Engineer: The target is GrdX protein from an unclassified Aminobacterium, and this sequence may be only one domain of it. The binder is a nanobody, and residues in both chains are numbered sequentially along the sequences shown.

Target: MRILSNNPRVISAFSQAESIKGSASLVLEFARKYIHVGFVLFAHPLAGNARLCRNPYRSVVLDGPQNEVCARSVLWIDDAIERLSRGQFDSDIAKQDDYSFIDYDLLLSTIRLNIT

Starting binder: QVQLVESGGGSVQAGGSLRLSCAASGNVRTVLMMGWFRQGPGKEREGVASINTLEGSTYYTDSVKGRFTISQDNAKNTIYLQMNSLKPEDTAMYFCAGGRKYTDSRLTLSDVDYWGRGTQVTVSS

Computed backbone of the complex, before any changes:
């Protein structure tokens, strides 16, 4: 299991997580690089909440690598990157801690649903 | 802030069984590892069993393997320790422990962020 994140809460809890310094879009671009060398997404990066596109924090969970490029993961990451490109992140400082927790909570749910 | 409350301790004869419970409250989503430690008279606190709350993977110290079973109920934020075939050497104060850092299955003493108050287990011959 490999985790990519710009979320300090995730980096603190998962010491092996790869910290991406930048936007949620940059996290997805890094995830796309891993997908093209055989890593597989646990879930669609925007699963769970229709307003997730506004959250400035993003965490992605990958499995593998495997020998073949996963077609589903390519479709999911490209869709997620495009959806984030069409909107703006919520930069309200008062909401940052809540957004960080929401991303963290969704990451835990994603891991739990895919482990068995 | 996470609070851990143990229950189920008591006195039992050798060969008997006990079930310990630990209920977590507060910011429980930050607790990624939970487990049980014990401390006998004049001894250092030692790890007994632990569970990864996300993956459900478990660890047991050698002296309890096959006799003790750790489990979780995530809906109740509770872990259990089923203690079978109890021996007088299992007599100790048992502490629930929680950690915020992800590990494979073993919760080590240095990784514990939260402690319960403990519950006494006494095994008589």
């Amino acid at each position: 299991m490999r985790i990519l994140s710009n979320n300090p809460r995730v980096i603190s809890a998962f010491s092996q997580a790869e910290s991406i310094k930048g936007s949620a879009s940059l996290v997805l671009e890094f995830a796309r690089k891993y997908i093209h060398v055989g890593f597989v997404l646990f879930a669609h990066p925007l699963a769970g909440n229709a307003r997730l596109c506004r959250n400035p924090y993003r965490s992605v969970v990958l499995d593998g690598p495997q020998n073949e490029v996963c077609a589903r993961s390519v479709l999911w990451i490209d869709d997620a990157i495009e959806r984030l490109s069409r909107g703006q992140f919520d930069s309200d400082i008062a909401k940052q801690d809540d957004y960080s927790f929401i991303d963290y909570d969704l990451l835990l749910s994603t891991i739990r649903l895919n482990i068995t | 802030q996470v609070q851990l409350v143990e229950s189920g301790g008591g006195s039992v004869q050798a060969g008997g069984s006990l079930r310990l419970s630990c209920a977590a409250s507060g910011n429980v989503r930050t607790v990624l590892m939970m487990g049980w430690f014990r401390q006998g008279p004049g001894k250092e606190r030692e790890g007994v069993a632990s569970i990864n709350t996300l993956e459900g993977s478990t660890y047991y110290t050698d002296s309890v393997k096959g006799r003790f079973t750790i489990s979780q109920d995530n809906a109740k934020n509770t872990i259990y320790l089923q203690m079978n075939s109890l021996k007088p050497e299992d007599t100790a104060m048992y502490f629930c422990a929680g950690g915020r850092k992800y590990t494979d299955s073993r919760l080590t003493l240095s990784d514990v962020d939260y402690w319960g108050r403990g519950t006494q287990v006494t095994v008589s011959s």

How does the starting design sit?

Analyst: All three binder loops meet a mostly helical surface on the target. In CDR1, R29 packs on the target's F101, forms a salt bridge with D105 and hydrogen-bonds to that residue's backbone, but lies near the like-charged R112. L32 packs on target F14 and L108. In CDR2, the T53 backbone hydrogen-bonds to target R112, L54 packs on F14, L108 and I111, and E55 packs on I115. In CDR3, Y102 packs on target M1 and F14 and pairs backbone to backbone with A13. These structures and binding verdicts are all computed; nothing here has been measured.

Engineer: The first candidate is L32N+E55D. L32 covers target F14 and L108, and E55 rests on I115. Estimate whether it improves, impairs, or maintains predicted binding.

Analyst: Likely impairs. The starting design stays the best design so far. The model settles on no reliable pose, so there are no new contacts to read. One plausible reason is that asparagine puts a polar group against the oily F14 and L108, though E55D may share the blame.

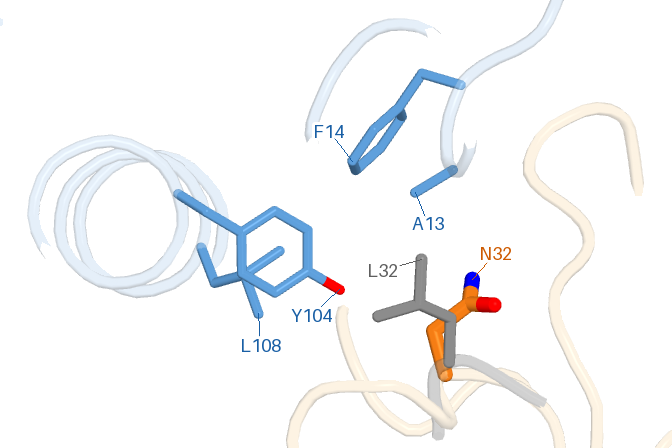
Close-up of L32N laid onto the earlier design's pose, with the old side chain gray, the new one orange and target residues A13, F14, Y104 and L108 blue. Here and below, any dashes link polar atoms that lie close in one sampled model; only those that persist from model to model count as bonds in the text.

Engineer: Next is R29L+L54I. R29 holds target D105 by charge and hydrogen bond and packs on F101; L54 packs on F14, L108 and I111. Would this make the predicted binder better?

Analyst: Probably not; it looks worse, and the starting design is kept. No trustworthy placement emerges. Leucine's side chain cannot hydrogen-bond to D105, which may matter more than the mild change from leucine to isoleucine, but the pair was tested together.

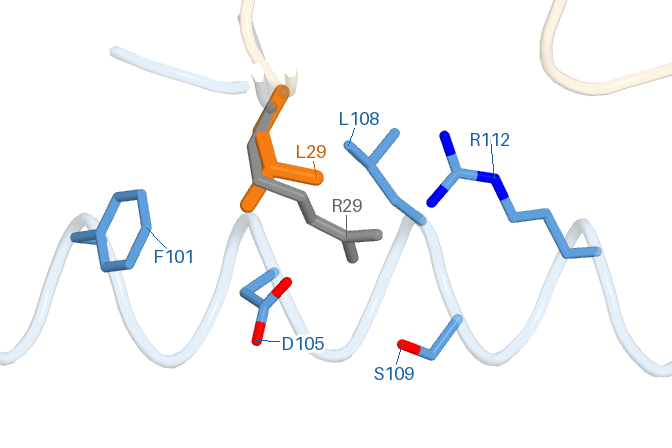
Close-up of R29L with target residues F101, D105, L108, S109 and R112.

Engineer: Now R29Y+T53D, which replaces the same arginine along with T53, whose backbone hydrogen-bonds to target R112. Is predicted binding lost?

Analyst: Yes, predicted binding declines, and the starting design still leads. The pose is again too uncertain to show what Y29 or D53 would touch. Aspartate's charge could in principle suit R112, so the contacts offer no clear explanation.

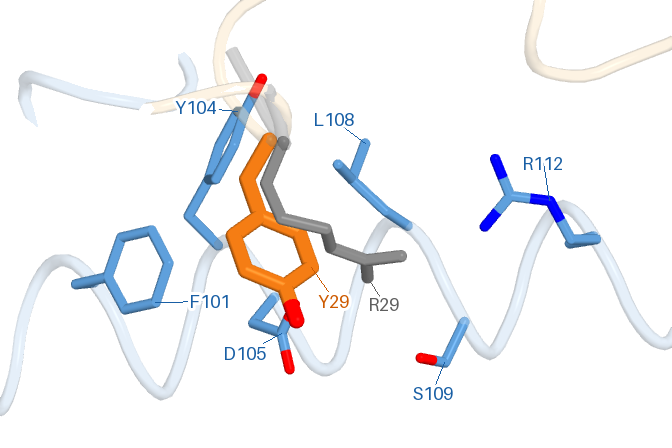
Close-up of R29Y laid onto the earlier design's pose, with target residues F101, Y104, D105, L108, S109 and R112.

Engineer: R29N+R106W is the next candidate. R29 has the D105 and F101 contacts already described, while R106, in CDR3, has no steady contact with the target. How would predicted binding shift?

Analyst: It would probably strengthen, so N29 and W106 are carried forward. The N29 side chain hydrogen-bonds to target D105, and its backbone hydrogen-bonds to Y104. Asparagine gives up the salt bridge but also removes a positive charge near R112, which may help. W106 still has no steady contact, and its share of the gain is unknown.

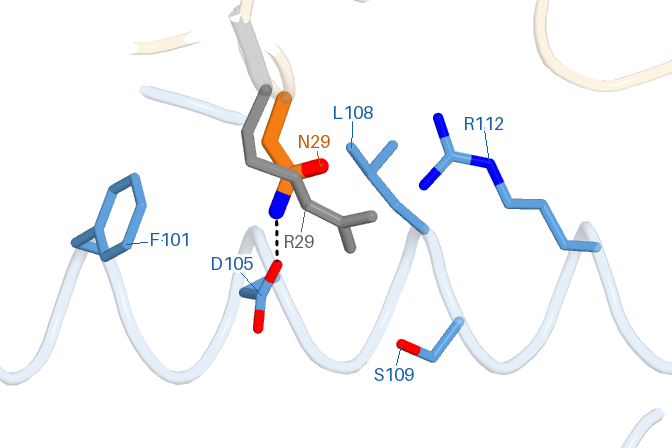
Close-up of R29N with target residues F101, D105, L108, S109 and R112.

Engineer: Building on that, take L54I+R100L. L54 now packs on target F14, L108, I111 and R112; R100 only brushes A13. Does this improve, impair, or maintain predicted binding?

Analyst: Likely improves, and both substitutions join the best design so far. I54 packs on just I111 and R112, L100 lightly touches A13 and Y104, and E55 loses its packing on I115. Fewer contacts with a better verdict is not something the interface explains. L54I did sit in a losing pair earlier, so its effect seems to depend on its company.

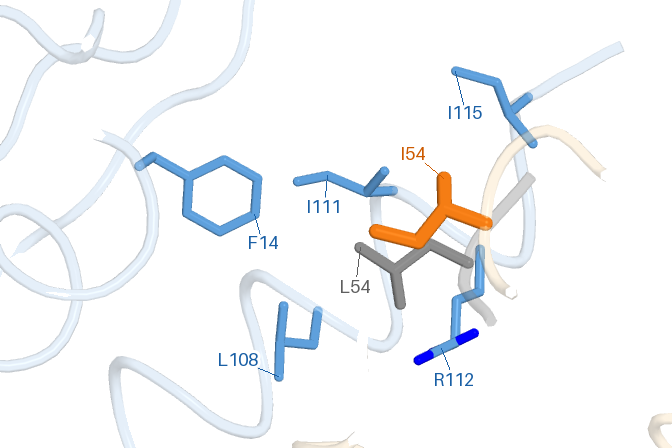
Close-up of L54I with target residues F14, L108, I111, R112 and I115.

Engineer: Consider N29Q+L100A. The N29 side chain now hydrogen-bonds to D105, to that residue's backbone and to R112, and also packs on L108; its backbone bonds to R112 as well. L100 grazes A13 and Y104. Would this make the predicted binder better?

Analyst: Probably not; it looks far worse, and N29 and L100 stay. The model finds no dependable pose. Glutamine keeps asparagine's amide on a longer side chain, so length may matter at 29, but the smaller alanine at 100 could also contribute.

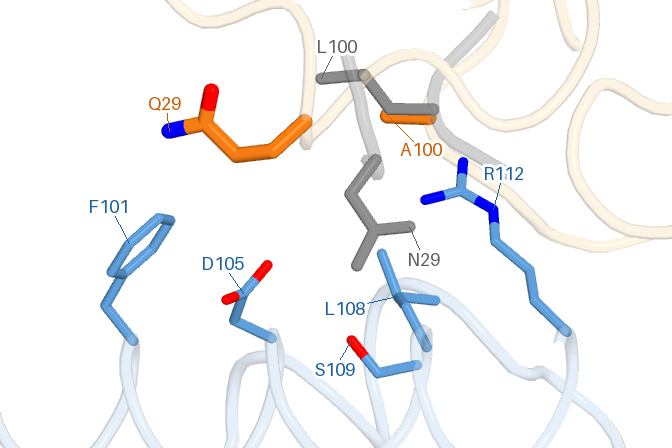
Close-up of N29Q and L100A with target residues F101, D105, L108, S109 and R112.

Engineer: T30I+I54L comes next. T30 lightly meets target F101, Y104 and L108; I54 packs on I111 and R112. Is predicted binding lost?

Analyst: No, it's about preserved, with no gain to justify adopting the pair. I30 packs on Y104 and L108, and L54 regains F14 while keeping I111 and R112. The extra oily contact makes sense, yet it does not move the prediction.

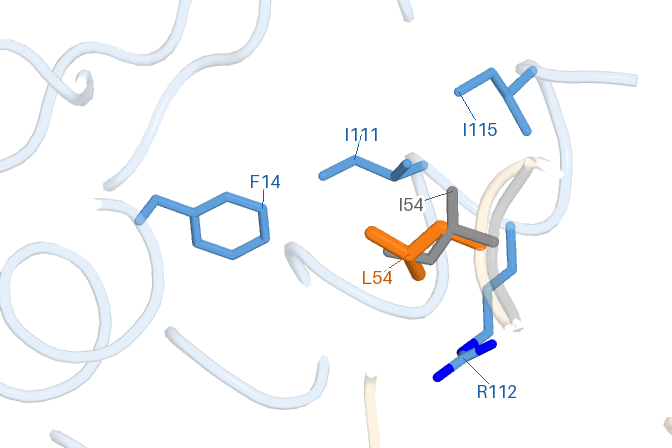
Close-up of I54L with target residues F14, I111, R112 and I115.

Engineer: With the best design so far unchanged, try N27L+T30L+T53Q. N27 has no steady target contact, T30 makes the light contacts just mentioned, and T53 hydrogen-bonds to R112 through both backbone and side chain. How would predicted binding shift?

Analyst: It would likely weaken by a large margin, so the trio is dropped. L30 packs on F101 and Y104, but L27 finds nothing steady and Q53 merely grazes R112. N29 gains a backbone bond to Y104 while losing its L108 packing and its bonds to R112. The lost polar contacts with R112 probably outweigh the added oily one.

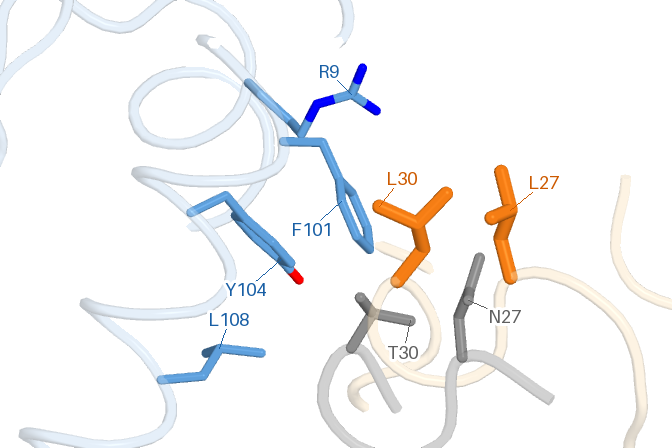
Close-up of T30L and N27L with target residues R9, F101, Y104 and L108.

Engineer: What about N27H+I54V? N27 still lacks a steady contact, and I54 packs on I111 and R112. Estimate whether predicted binding improves, falls, or holds.

Analyst: Likely maintains it, and the earlier design is retained. H27 packs on target F101, while V54 has only light contact with I111, R112 and I115. The N29 side chain loses its bonds to the D105 side chain and R112. A new aromatic contact may be offsetting those losses.

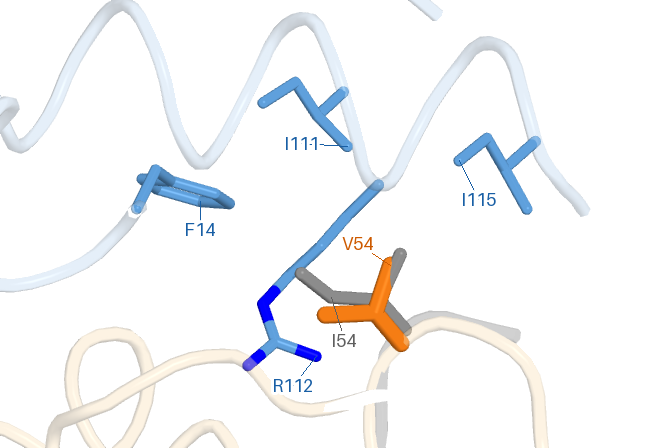
Close-up of I54V with target residues F14, I111, R112 and I115.

Engineer: Now T30I+I54L+D104N. T30 touches F101, Y104 and L108 lightly, I54 packs on I111 and R112, and the binder's D104 has no steady target contact. Would this make the predicted binder better?

Analyst: Probably, yes, and all three are carried forward. I30 packs on Y104 and L108, and L54 on F14, I111 and R112. The first two substitutions alone left the prediction about level, so D104N appears to make the difference in this setting. N104 still has no steady contact, so the interface does not show why.

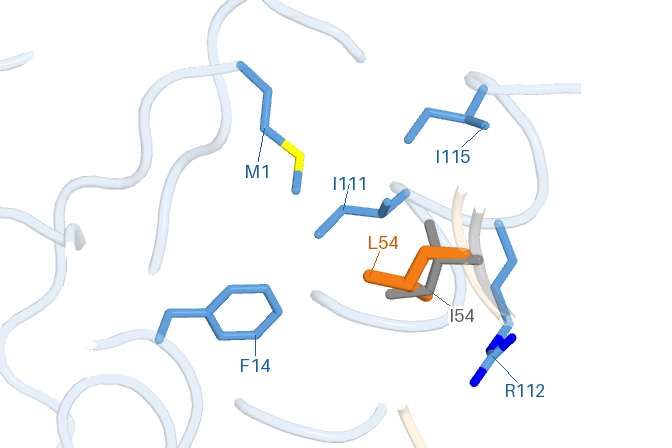
Close-up of I54L with target residues M1, F14, I111, R112 and I115.

Engineer: From there, L32F+L54W+L100R. L32 packs on F14 and L108, L54 on F14, I111 and R112, and L100 brushes A13 and Y104. Is predicted binding lost?

Analyst: Yes, predicted binding declines sharply, and the three leucines stay. No pose is firm enough to interpret. Phenylalanine and tryptophan are oily but bulkier than leucine, so crowding is a possible cause; the arginine at 100 cannot be ruled out.

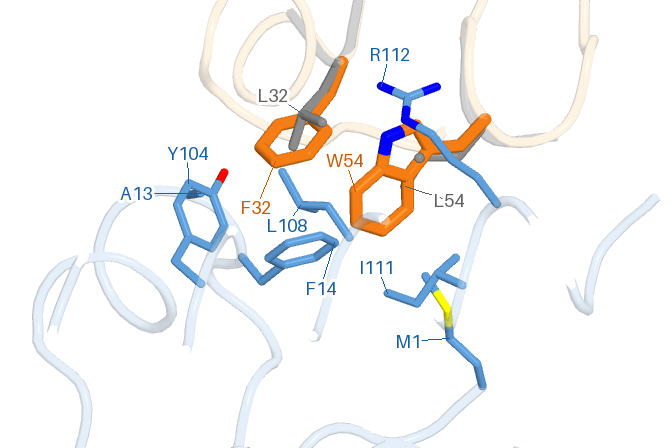
Close-up of L54W and L32F laid onto the earlier design's pose, with target residues M1, A13, F14, Y104, L108, I111 and R112.

Engineer: Take I30D+T53N+L54R. I30 packs on Y104 and L108, T53 bonds to R112 through backbone and side chain, and L54 packs on F14, I111 and R112. How would predicted binding shift?

Analyst: It would likely weaken, and by a lot, so nothing is adopted. The model gives no convincing arrangement. Two oily side chains become charged, a poor match for the target's oily patches, and R54 would also bring positive charge towards R112. T53N may add to the loss.

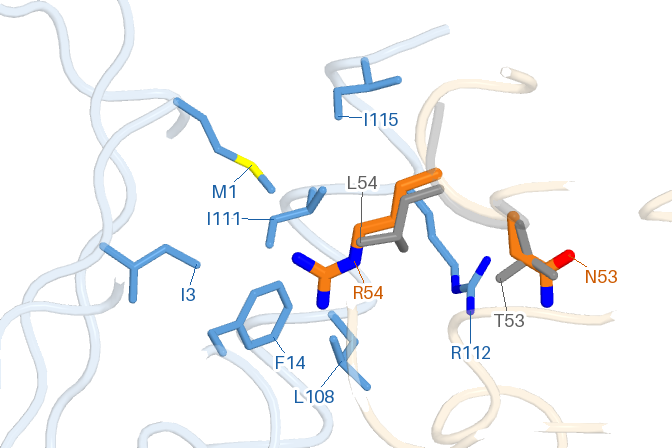
Close-up of L54R and T53N laid onto the earlier design's pose, with target residues M1, I3, F14, L108, I111, R112 and I115.

Engineer: N27Y+N29V+L54K is next. N27 now packs on target F101, N29 has its bonds to D105 and R112, and L54 covers F14, I111 and R112. Does this improve, impair, or maintain predicted binding?

Analyst: Likely impairs, heavily; the best design so far stands. Its pose is unresolved. Valine's side chain cannot replace asparagine's hydrogen bonds, and lysine puts charge on an oily patch. Either could be responsible, and N27Y is not separated from them.

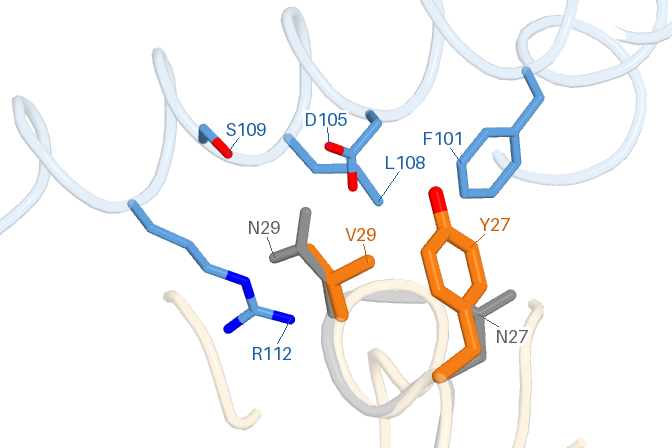
Close-up of N29V and N27Y laid onto the earlier design's pose, with target residues F101, D105, L108, S109 and R112.

Engineer: In CDR3, try K101I+Y102F. K101 lightly touches S12 and A13. Y102 packs on M1 and F14 and shares a backbone pairing with A13. Would this make the predicted binder better?

Analyst: Probably not; it looks far worse, so K101 and Y102 remain. The new contacts cannot be read with confidence. Phenylalanine keeps the aromatic ring and loses only the hydroxyl, for which no target contact is seen, so the size of the drop is unexplained.

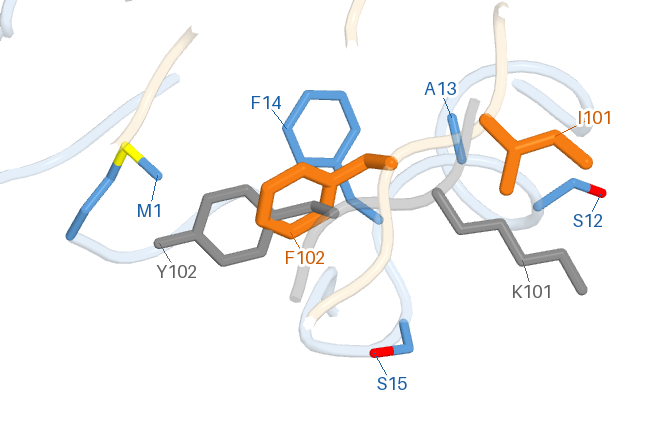
Close-up of Y102F and K101I with target residues M1, S12, A13, F14 and S15.

Engineer: Then N29R+V31I+Y102L. N29 bonds to D105 and R112, the V31 backbone bonds to R112, and Y102 packs on M1 and F14. Is predicted binding lost?

Analyst: Yes, there is a large predicted decline, and the trio is set aside. The model cannot place it reliably. Arginine at 29 would restore positive charge near R112, and leucine at 102 removes the aromatic ring; either might hurt.

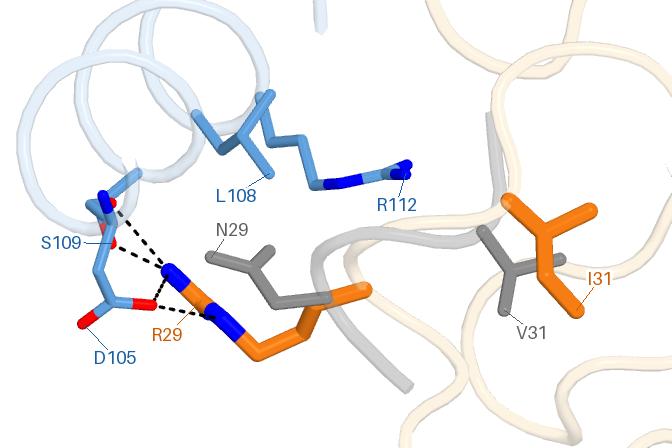
Close-up of N29R and V31I with target residues D105, L108, S109 and R112.

Engineer: Consider T53Y+L100F+K101N. T53 bonds to R112, L100 grazes A13 and Y104, and K101 brushes S12 and A13. How would predicted binding shift?

Analyst: It would likely weaken greatly, leaving the best design so far untouched. No contact map can be trusted here. Tyrosine and phenylalanine are much larger than the residues they replace, so bulk is a reasonable suspect, but the three effects are not separated.

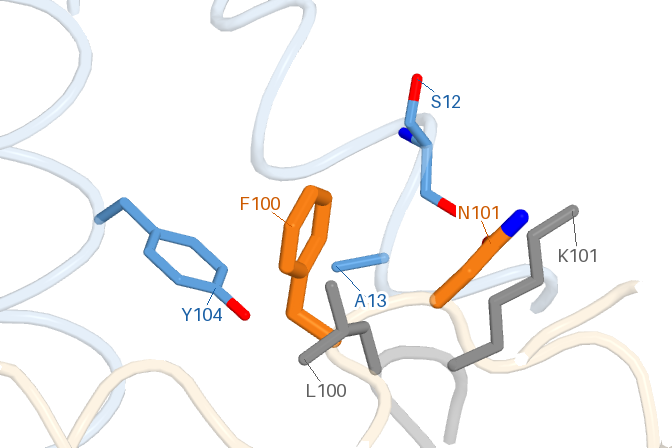
Close-up of L100F and K101N with target residues S12, A13 and Y104.

Engineer: What of L100V+K101M+Y102F? The first two residues make those same light contacts, and Y102 packs on M1 and F14 beside its backbone pairing with A13. Estimate the predicted effect.

Analyst: Likely impairs, again by a wide margin, so all three residues are kept. The pose is indeterminate. These are fairly conservative changes in size, and the contacts do not tell us which one matters.

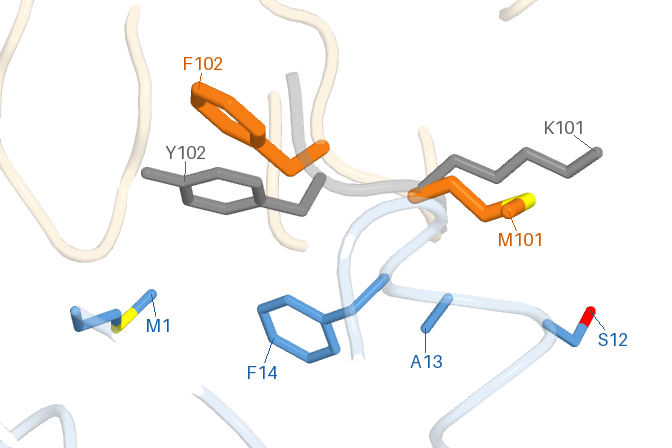
Close-up of Y102F and K101M laid onto the earlier design's pose, with target residues M1, S12, A13 and F14.

Engineer: And N27S+L32K? N27 packs on F101, and L32 on F14 and L108. Would it make the predicted binder better?

Analyst: Probably not; it looks far worse, and neither substitution is adopted. The model offers no settled pose. Lysine's charge is a poor match for F14 and L108, which is the likelier problem, though N27S came with it.

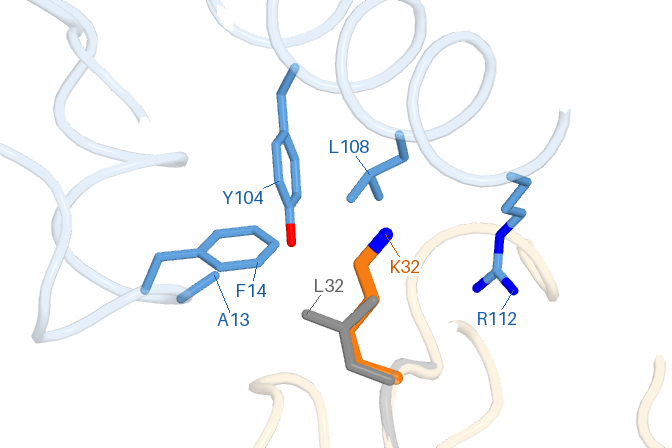
Close-up of L32K laid onto the earlier design's pose, with target residues A13, F14, Y104, L108 and R112.

Engineer: Which design stands at the end, and what does it carry?

Analyst: The best overall is the one that gained T30I+I54L+D104N. Relative to the start it carries R29N, T30I, R100L, D104N and R106W, with leucine back at 54. It is predicted to bind far better than the start, with moderate confidence in its interface.

Final binder: QVQLVESGGGSVQAGGSLRLSCAASGNVNIVLMMGWFRQGPGKEREGVASINTLEGSTYYTDSVKGRFTISQDNAKNTIYLQMNSLKPEDTAMYFCAGGLKYTNSWLTLSDVDYWGRGTQVTVSS

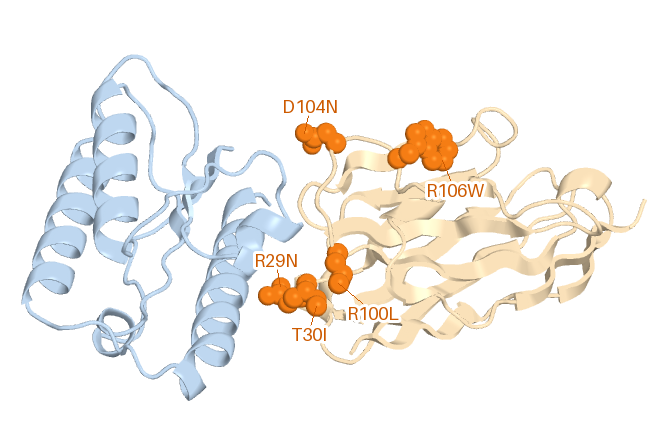
The whole final complex, with the target pale blue, the binder pale orange and the side chains that differ from the start shown as orange spheres.

Engineer: So what does this target want from a binder?

Analyst: The predictions favor a compact polar residue at 29, where asparagine reaches D105 and R112; arginine, leucine, tyrosine, glutamine and valine all appear in weaker candidates. Beside it, 30 tolerates isoleucine against Y104 and L108, and 32 favors leucine against F14 and L108. Position 54 favors a mid-sized oily side chain: leucine and isoleucine both appear in improved designs, and valine roughly holds level. Charge or large rings at 32 and 54 are best avoided, though those substitutions always had company.

Threonine at 53 is worth keeping for its bonds to R112, as is tyrosine at 102 for M1, F14 and A13. Every candidate that changed either one lost ground, but never through that change alone. E55 adds packing on I115, and leucine at 100 is the safest choice tried. Away from the contacts, D104N seems helpful, while R106W remains unproven on its own.